The target is lysozyme.

Target sequence: MQQGYRYERTAPAGKAFAPGFAPELTPADMLSLGVFCGKYMTDCTAEFPASWFENAKLAGDRPDCSLNYFGVRASTPLRVWIEKGWIHPDDPRGWFQWYCRYYSGRRMPVEDRRQVARWRAFRRHAAQIVKNCNPGDPFCRPKQRQALLQWAYDSRIL

Starting binder sequence: MSLEERVEVYYKILKKYRKKYEEVKKMPASEEAKEKLIDVMDNLKWDLKDYDEKEIMELLDEYEMLAFEGKFNPEEADKKFDKILDIVNKLR

Modelled complex:
Amino acid sequence: MQQGYRYERTAPAGKAFAPGFAPELTPADMLSLGVFCGKYMTDCTAEFPASWFENAKLAGDRPDCSLNYFGVRASTPLRVWIEKGWIHPDDPRGWFQWYCRYYSGRRMPVEDRRQVARWRAFRRHAAQIVKNCNPGDPFCRPKQRQALLQWAYDSRIL
Amino acid sequence: MSLEERVEVYYKILKKYRKKYEEVKKMPASEEAKEKLIDVMDNLKWDLKDYDEKEIMELLDEYEMLAFEGKFNPEEADKKFDKILDIVNKLR
């Protein structure tokens, strides 16, 4: 977590989401399933409920993509996203950090609309799994399924 | 699969989706044409699924960000195909 950053929680945890924002996995679900090669949430137990980390798959000093639910890498390094200007300075760890804070009750109207729009646009990948794979086959397009998990879509059931 | 065999598969994937992409470019401008263009790029991305080349993943994330913003266009698609081909050529 970035030093000196503080925010207000103006909504109850897990509630009062923007219209049309319906993530299929909670932050705790994502952590226990295994996302981002275990690397972005290794130092967050003071910011978020301890129960989120009880079964979390967290890496040590280096990313470990064997911790991912589908066992594959599905995203580029975070610093690349920062260099390209894709990251809001308040959430330097990207969409998942935004989602954890949003889920916890932080509200930033302009940024929240942008991140919800990105989430909504990513849904097309779920439709592609359905079109191109037998239902529930973890060996069909595992990188696409892993990326969906990292955007809070439950690709396990597709 | 050997590196050489994998590289040949990636050339076939690139050729396949470049051809599909060129067909979509001939369509009149429409929401359907935009959706098909994005679908071609999505399938290209995921058919390269076993390829763990960092630079290719970066290019595919750049495309995804353009798609998030509704700014994807044929010029950007051409650049992505060309850059990916260059990377695969260096693996030979």
């Amino acid at each position: 977590m970035q030093q000196g950053y503080r925010y207000e929680r103006t909504a109850p945890a897990g509630k009062a989401f923007a219209p049309g924002f319906a993530p299929e996995l909670t932050p705790a679900d994502m952590l226990s399933l295994g996302v981002f090669c275990g690397k972005y949430m290794t130092d967050c137990t003071a910011e978020f409920p301890a129960s989120w980390f009880e079964n979390a798959k967290l890496a040590g000093d280096r990313p470990d993509c064997s911790l991912n639910y589908f066992g594959v890498r599905a995203s580029t390094p975070l610093r690349v996203w920062i260099e390209k200007g894709w990251i809001h300075p308040d959430d330097p760890r990207g969409w998942f950090q935004w989602y954890c804070r949003y889920y916890s009750g932080r509200r930033m109207p302009v940024e929240d609309r942008r991140q919800v729009a990105r989430w909504r646009a990513f849904r097309r990948h779920a439709a592609q799994i359905v079109k191109n794979c037998n239902p529930g086959d973890p060996f069909c397009r595992p990188k696409q399924r892993q990326a969906l998990l990292q955007w809070a879509y439950d690709s396990r059931i597709l | 699969m050997s590196l050489e065999e994998r590289v040949e598969v990636y050339y076939k994937i690139l050729k396949k989706y470049r051809k599909k992409y060129e067909e979509v470019k001939k369509m009149p401008a429409s929401e359907e044409a935009k959706e098909k263009l994005i679908d071609v790029m999505d399938n290209l991305k995921w058919d390269l699924k076993d390829y763990d080349e960092k630079e290719i993943m970066e290019l595919l994330d750049e495309y995804e960000m353009l798609a998030f913003e509704g700014k994807f266009n044929p010029e950007e698609a051409d650049k992505k195909f060309d850059k990916i081909l260059d990377i695969v050529n260096k693996l030979r």

Every structure and every verdict on binding here is computed, and none of it has been measured at the bench.

The first variant joins two replacements, D47W/F68W. Asp47, on the binder's second helix, only grazes the target's Arg141. Phe68, on the third helix, is much more engaged: it lies against the target's Arg118, Ala121, Phe122 and Trp151. Judged against the parent sequence, D47W/F68W is predicted to confer strongly diminished binding to the target, so the parent sequence stays as it is. Neither tryptophan settles into a reliable modelled position, so there are no new contacts to read. Tryptophan is bulkier than either residue it replaces, and crowding is a possible cause, but the pair cannot show which replacement does the harm.

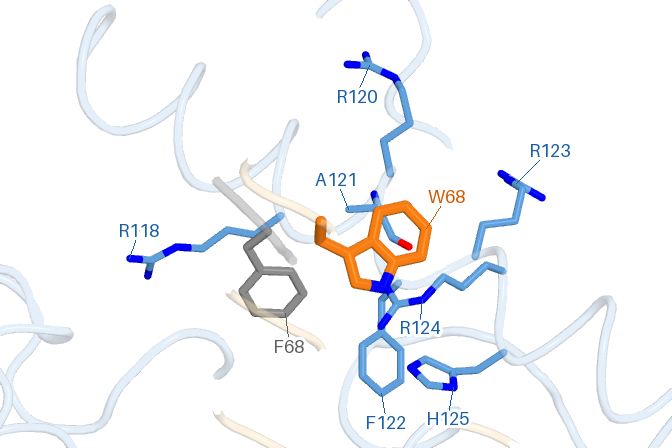
Close-up of F68W laid onto the earlier design's pose, with the old side chain gray, the new one orange and target residues including Arg118, Phe122 and Arg124 blue. Here and below, any dashes link polar atoms that lie close in one sampled model; some don't hold up in repeat predictions, and the text doesn't count them.

The next variant is V9I, on the binder's first helix. Val9 has no lasting contact with the target. V9I likely makes the binder, relative to the parent sequence, neither tighter nor looser by prediction, and it is not carried forward. Ile9 has no lasting contact either. A slightly larger nonpolar side chain away from the interface would be expected to matter little to binding.

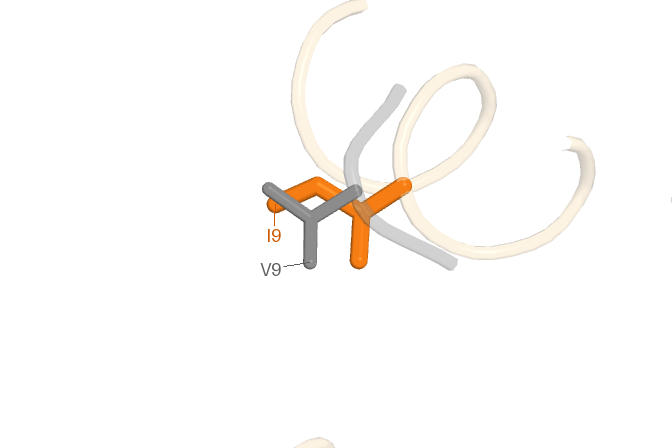
Close-up of V9I, with no target residue near enough to be drawn.

N43D changes the second helix, where Asn43 hydrogen-bonds to the target's Arg141. If N43D is applied to the binder, binding is predicted to go down, by a clear but not drastic margin, and the parent sequence is kept. Asp43 forms a salt bridge with the same arginine, which on paper looks like a fair trade or better. The contacts do not explain the loss.

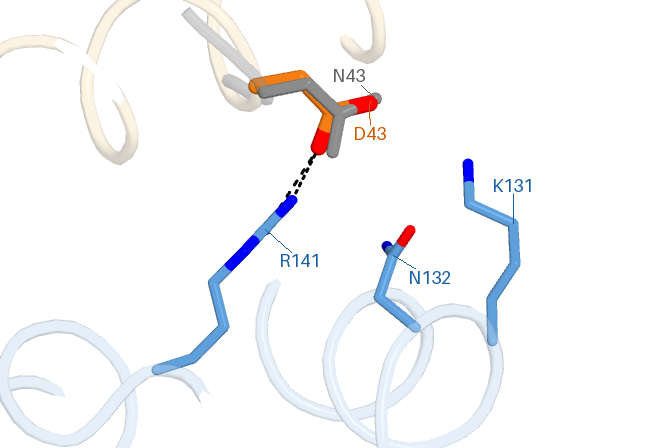
Close-up of N43D, with the target's Lys131, Asn132 and Arg141.

D39L stays on the second helix. Asp39 hydrogen-bonds to the target's Gln128 and forms a salt bridge with its Lys131. D39L vs. the parent sequence: predicted to be much weaker, and set aside. Leu39 has no reliable modelled position. Leucine has neither charge nor a polar group to offer, so it cannot replace either interaction, and that is the likely reason for the drop.

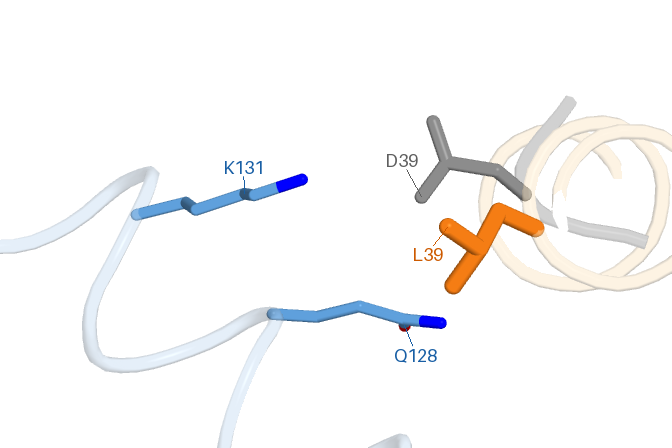
Close-up of D39L, with the target's Gln128 and Lys131.

D61N moves to the third helix, where Asp61 hydrogen-bonds to the target's Thr76 and packs against Thr76 and Trp86. Judged against the parent sequence, D61N is predicted to confer diminished binding to the target, so it is not kept. Asn61 still hydrogen-bonds to Thr76 and touches it, but loses Trp86. Elsewhere, the binder's Lys49 gains contact with the target's Ala74 and Asp50 gains a salt bridge with Lys143, while Glu64 loses Phe122. The lost contact with Trp86 may contribute, though the shifts elsewhere cloud the picture.

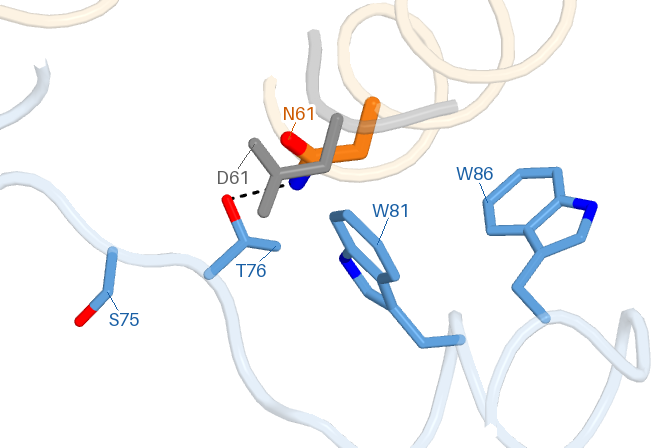
Close-up of D61N, with the target's Ser75, Thr76, Trp81 and Trp86.

A67P also falls on the third helix. Ala67 comes only marginally near the target's Arg124. A67P likely makes the binder, relative to the parent sequence, a much looser binder by prediction, and the parent sequence stands. Pro67 has no steady contact, and Glu64 again loses the target's Phe122, although Lys49 now packs against Lys143. Proline tends to disrupt helices, so the damage probably comes through the binder's own backbone more than through the slight contact at this position.

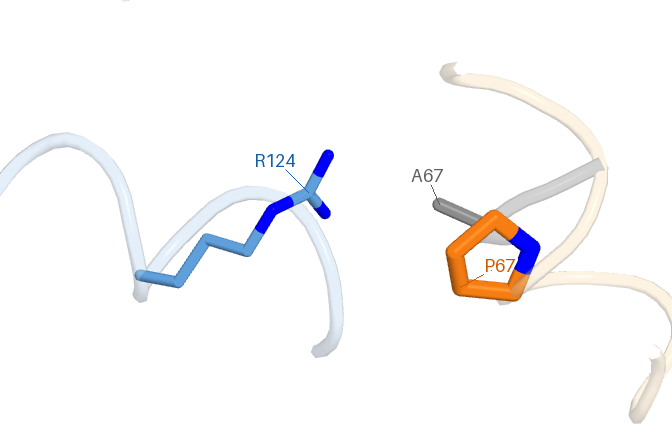
Close-up of A67P, with the target's Arg124.

N43A returns to Asn43 and its hydrogen bond to the target's Arg141. If N43A is applied to the binder, binding is predicted to go down sharply, and the replacement is dropped. Ala43 makes no steady contact, and the only gain is Lys49 packing against the target's Lys143. Alanine's small nonpolar side chain cannot hydrogen-bond to Arg141, which is the likely cost.

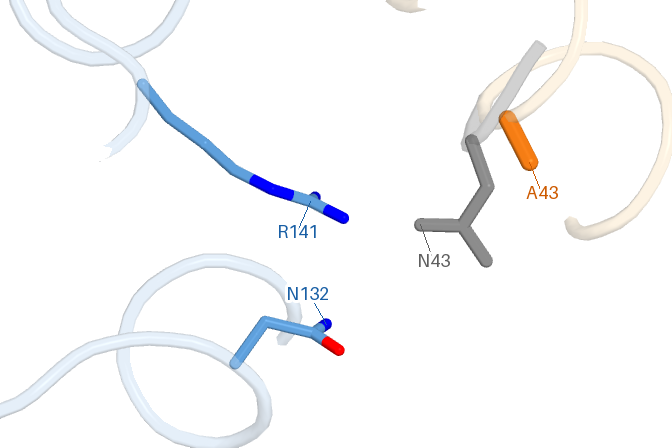
Close-up of N43A, with the target's Asn132 and Arg141.

M41F/A67S pairs a second-helix position with a third-helix one. Met41 has no steady target contact, and Ala67 barely reaches the target's Arg124. M41F/A67S vs. the parent sequence: predicted to be stronger. Both replacements are carried forward, and this variant becomes the parent sequence. Phe41 still makes no steady contact, while Ser67 now hydrogen-bonds to Arg124. That new polar contact may help, but the two replacements are never tested apart, so neither can claim the gain.

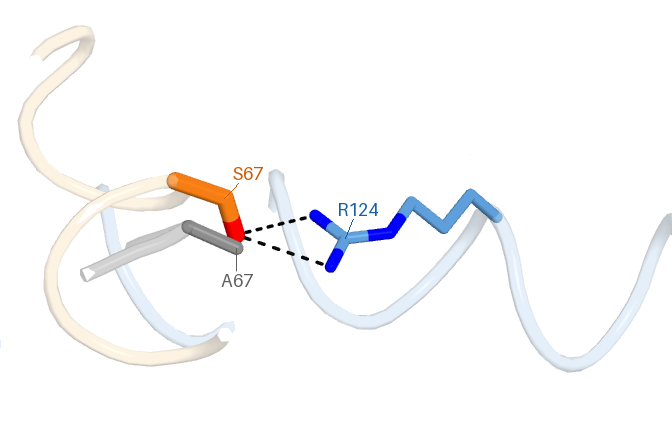
Close-up of A67S, with the target's Arg124.

P74F sits on the fourth helix, where Pro74 has no steady contact with the target. Judged against the parent sequence, P74F is predicted to confer improved binding to the target, and it is carried forward. Phe74 does not touch the target either. Elsewhere, the binder's Asp50 gains a salt bridge with the target's Lys143. Asp42 stops packing against Arg124, Glu64 loses its salt bridge with that same arginine, and Lys54 is no longer close to the like-charged Arg79. These changes point in different directions, and the contacts do not explain the improvement.

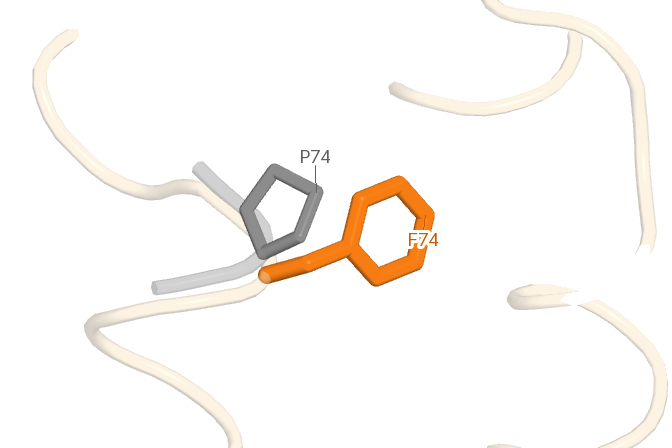
Close-up of P74F, with no target residue near enough to be drawn.

K49F is on the second helix, where Lys49 packs against the target's Lys143, one positive side chain beside another. K49F likely makes the binder, relative to the parent sequence, a tighter binder by prediction, and it joins the parent sequence. Phe49 spreads over the target's Arg73, Ala74, Ser75, Thr76 and Lys143, and its backbone hydrogen-bonds to Arg73. Nearby, Asp50 packs against Lys143, Asp52 forms a salt bridge with Arg73, and Asp61 hydrogen-bonds to Trp81. In exchange, Asp42 no longer packs against Gln128, and Trp46 and Glu64 lose their hydrogen bonds to His125. The likely benefit is a large aromatic surface in place of a positive charge.

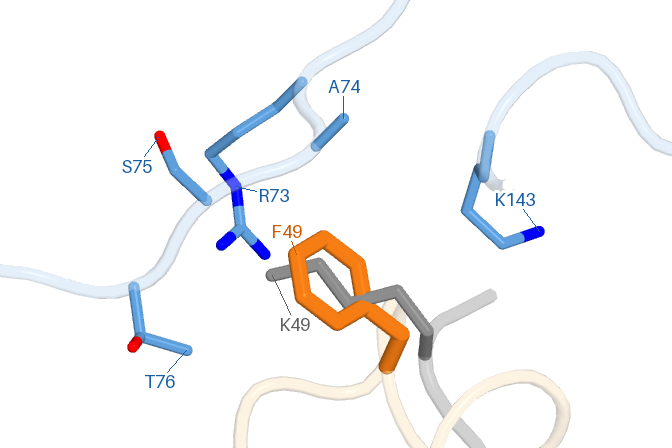
Close-up of K49F, with the target's Arg73, Ala74, Ser75, Thr76 and Lys143.

M65Y changes the third helix, where Met65 packs against the target's Trp81, Trp86 and Arg118. If M65Y is applied to the binder, binding is predicted to stay about flat, so the parent sequence is unchanged. Tyr65 keeps both tryptophans but loses Arg118. Around it, Glu58 gains a salt bridge with Arg79, and Glu64 and Phe68 reach Trp81, while Asp61 loses its hydrogen bond to Trp81 and Glu62 its salt bridge with Lys84. Both side chains are large enough to cover the tryptophans, which may be why the exchange is nearly neutral.

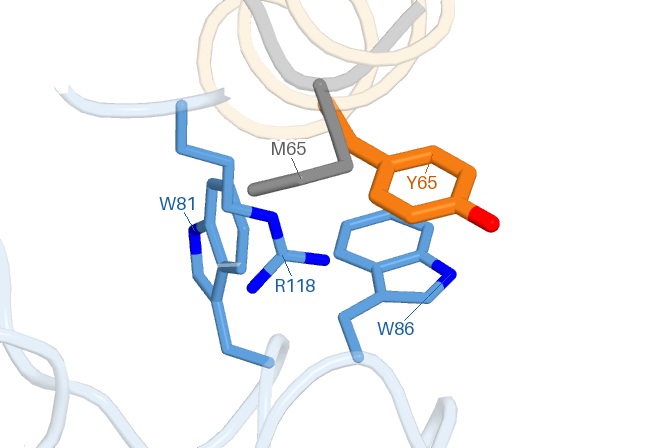
Close-up of M65Y, with the target's Trp81, Trp86 and Arg118.

F49Y/E62K alters two contact positions. Phe49 covers the stretch from the target's Arg73 to Thr76 along with Lys143, and its backbone hydrogen-bonds to Arg73. Glu62, on the third helix, forms a salt bridge with Lys84 and packs against Trp86. F49Y/E62K vs. the parent sequence: predicted to be much weaker, and rejected. Tyr49 touches only Ala74 and Lys143, with its backbone now hydrogen-bonded to Lys143. Lys62 sits against Lys84. Asp42, Trp46 and Glu64 regain contacts with Gln128 or His125, but Asp61 loses Trp81. Placing two positive charges together is a plausible cost, though the pair does not separate it from the change at position 49.

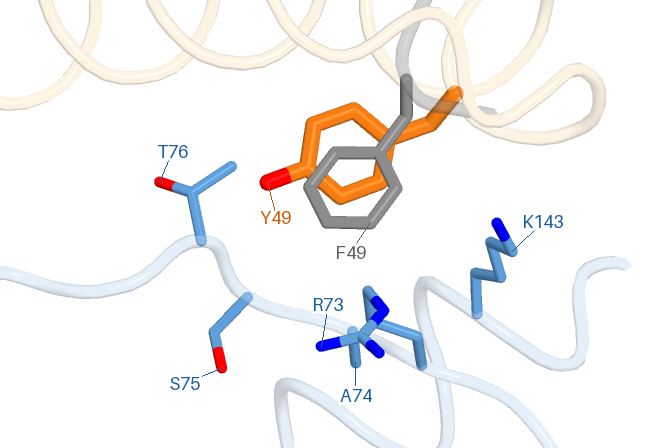
Close-up of F49Y, with the target's Arg73, Ala74, Ser75, Thr76 and Lys143.

F68Q returns to Phe68, which packs against the target's Arg118, Ala121, Phe122 and Trp151. Judged against the parent sequence, F68Q is predicted to confer diminished binding to the target, and it is not adopted. Gln68 packs against Arg118 and hydrogen-bonds to it, but loses the other three residues. Asp42 regains Gln128 and Glu64 a salt bridge with Arg124, without rescuing the variant. A polar side chain is probably a poor substitute for an aromatic one beside Phe122 and Trp151.

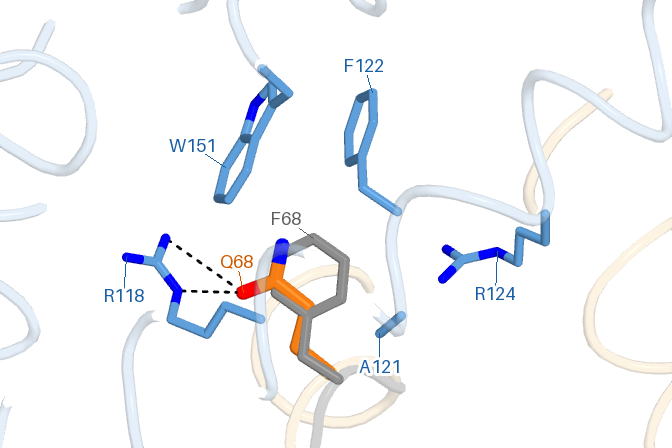
Close-up of F68Q, with the target's Arg118, Ala121, Phe122, Arg124 and Trp151.

F49E puts a negative charge where Phe49 lies across the target's Arg73 to Thr76 and Lys143. F49E likely makes the binder, relative to the parent sequence, a much looser binder by prediction, and Phe49 stays. Glu49 touches only Thr76, despite the positive residues close by. Asp39 gains a salt bridge with Arg141, and Met57 and Phe68 pick up Thr76 and Trp81, but Asp50 loses Lys143 and Asp61 loses its contact with Thr76 and its hydrogen bond to Trp81. The likely lesson is that a charge does not make up for the lost aromatic surface.

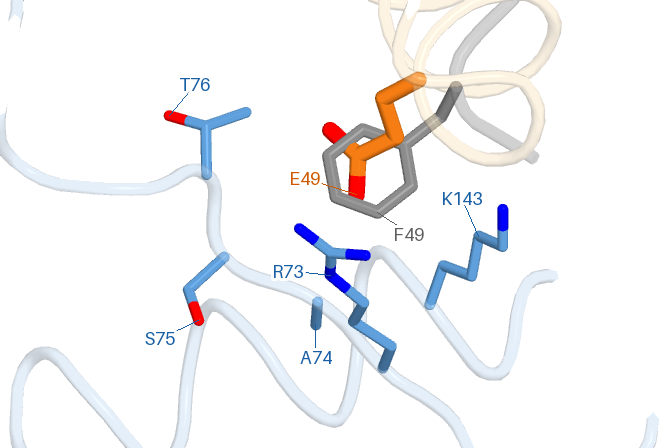
Close-up of F49E, with the target's Arg73, Ala74, Ser75, Thr76 and Lys143.

F49V keeps the same position nonpolar but makes the side chain much smaller. If F49V is applied to the binder, binding is predicted to go down, plainly though less severely than with F49E, so Phe49 remains. Val49 reaches only the target's Arg73 and Lys143, and the backbone hydrogen bond to Arg73 is gone. Asp50 loses Lys143 and Asp52 its salt bridge with Arg73, while Glu35 and Asp39 gain salt bridges with Lys131 and Arg141, and Asp39 also packs against Gln128. Valine is probably too small to cover what phenylalanine covers.

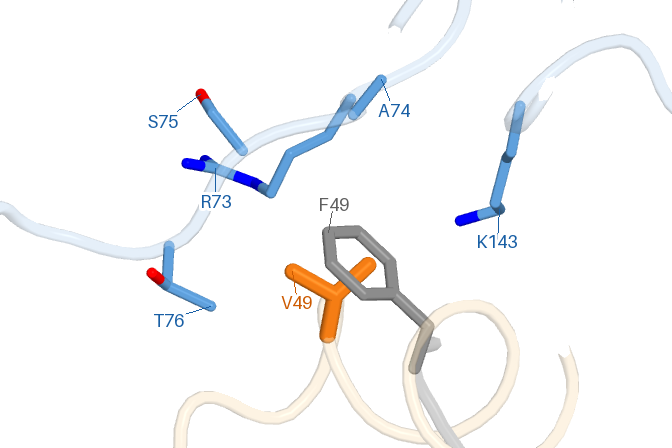
Close-up of F49V, with the target's Arg73, Ala74, Ser75, Thr76 and Lys143.

W46F trades one aromatic residue for another on the second helix. Trp46 packs against the target's His125, Lys143, Gln144 and Ala147. W46F vs. the parent sequence: predicted to be much weaker, and discarded. Phe46 touches the same four residues, but Phe49 loses its backbone hydrogen bond to Arg73 and Asp50 its packing against Lys143. Phenylalanine is smaller than tryptophan and may fill the space less completely, though the contacts alone hardly account for so large a drop.

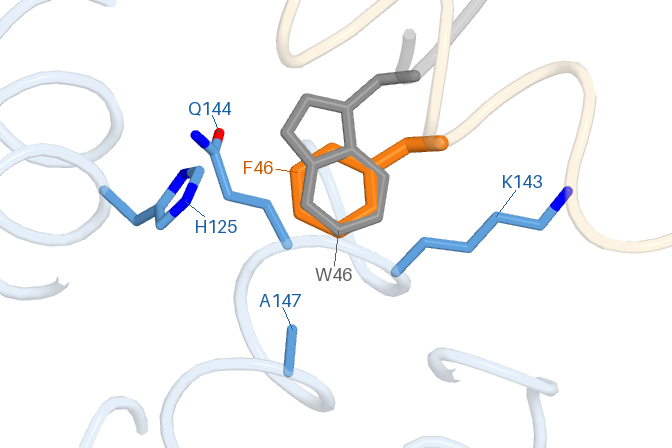
Close-up of W46F, with the target's His125, Lys143, Gln144 and Ala147.

F49Q/E64Y combines Phe49, with its broad contact surface, and Glu64, a third-helix residue that lightly touches the target's Trp81, Phe122, Arg124 and His125. Judged against the parent sequence, F49Q/E64Y is predicted to confer strongly diminished binding to the target, and neither replacement is kept. Gln49 retains the backbone hydrogen bond to Arg73 but none of the packing. Tyr64 packs against Trp81 and Phe122 and hydrogen-bonds to His125. Asp39, Trp46 and Phe68 each gain a contact, but Asp50 loses Lys143 and Phe68 loses Trp151. Losing the aromatic surface at position 49 is a likely factor, but the share due to Tyr64 remains unknown.

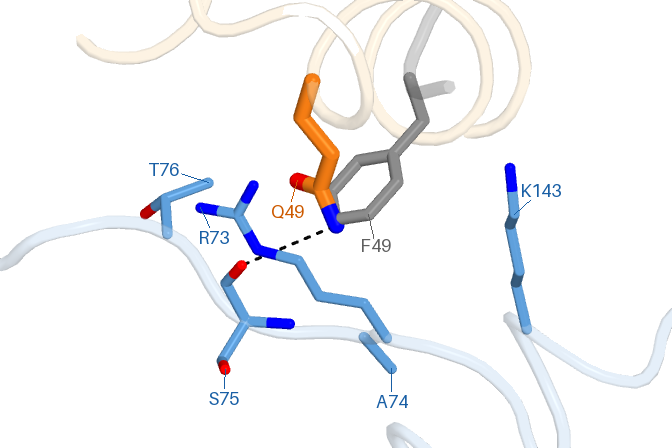
Close-up of F49Q, with the target's Arg73, Ala74, Ser75, Thr76 and Lys143.

I38V/D42E makes two conservative changes on the second helix. Ile38 packs against the target's Arg124. Asp42 forms a salt bridge with Arg124, hydrogen-bonds to Gln128 and packs against His125. I38V/D42E likely makes the binder, relative to the parent sequence, a much looser binder by prediction, and the parent sequence holds. Val38 has only faint contact with Arg124 and Gln128. Glu42 packs against His125 and hydrogen-bonds to it, but loses the other two interactions. Asp39 and Phe68 gain contacts with Gln128 and Trp81, while Trp46 loses His125 and Asp61 its hydrogen bond to Trp81. Glutamate has the same charge as aspartate but is longer, so side-chain length may matter here; the pair leaves the blame unassigned.

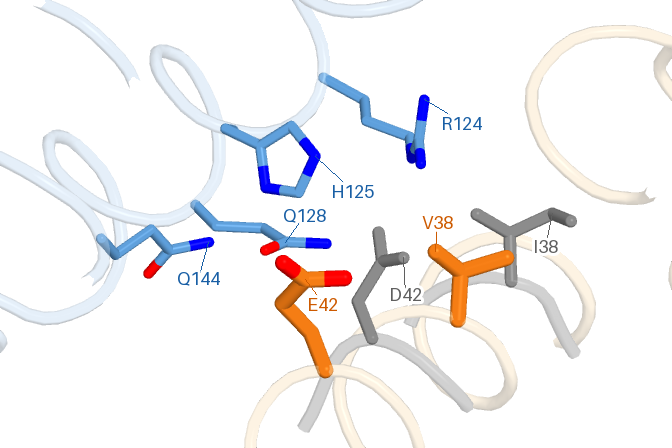
Close-up of I38V/D42E, with the target's Arg124, His125, Gln128 and Gln144.

The overall best design is therefore the parent sequence carrying M41F, A67S, P74F and K49F. It is predicted to bind far better than the starting binder, with a confidently modelled interface.

Best design sequence: MSLEERVEVYYKILKKYRKKYEEVKKMPASEEAKEKLIDVFDNLKWDLFDYDEKEIMELLDEYEMLSFEGKFNFEEADKKFDKILDIVNKLR

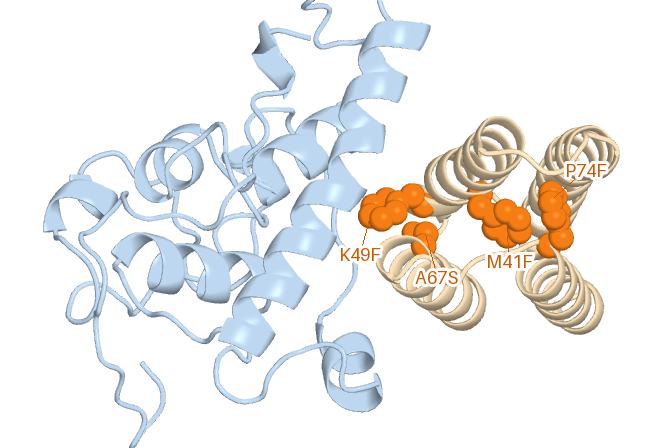
The whole final complex, with the target pale blue, the binder pale orange and the side chains that differ from the start shown as orange spheres.

Taken together, the predictions favor a binder that lays two helices over this face of lysozyme, with broad side chains at a few key positions and negative charges around them. Position 49 gives the clearest lesson: it favors phenylalanine, spread over the target's Arg73 to Thr76 and Lys143. Lysine, valine and glutamate all fare worse there, and tyrosine and glutamine fail only in pairs, so their own effects are less certain. Position 46 favors tryptophan over phenylalanine. Position 68 favors phenylalanine over glutamine beside Phe122 and Trp151, and tryptophan there is doubtful, having been tried only alongside D47W. Position 65 accepts either methionine or tyrosine against Trp81 and Trp86.

The target's many positive residues suit acidic partners, but only in the right places. Asp39 is favored over leucine near Lys131, and Asp61 over asparagine near Thr76 and Trp86. Asp42 near Arg124 and Glu62 near Lys84 look worth keeping, though the evidence comes from paired replacements. At position 43, asparagine is favored over both aspartate and alanine, so adding a negative charge is not a general remedy. Position 67 does poorly with proline, while serine is promising but unproven on its own. P74F is a reminder that a residue can improve the prediction without touching the target at all.

What to avoid, on these predictions, is shrinking the large side chains at positions 46 and 49, putting a polar residue in place of Phe68, stripping the charge from Asp39, and placing proline within the third helix. Setting a lysine against Lys84 is also a poor bet, though that case was never tested alone.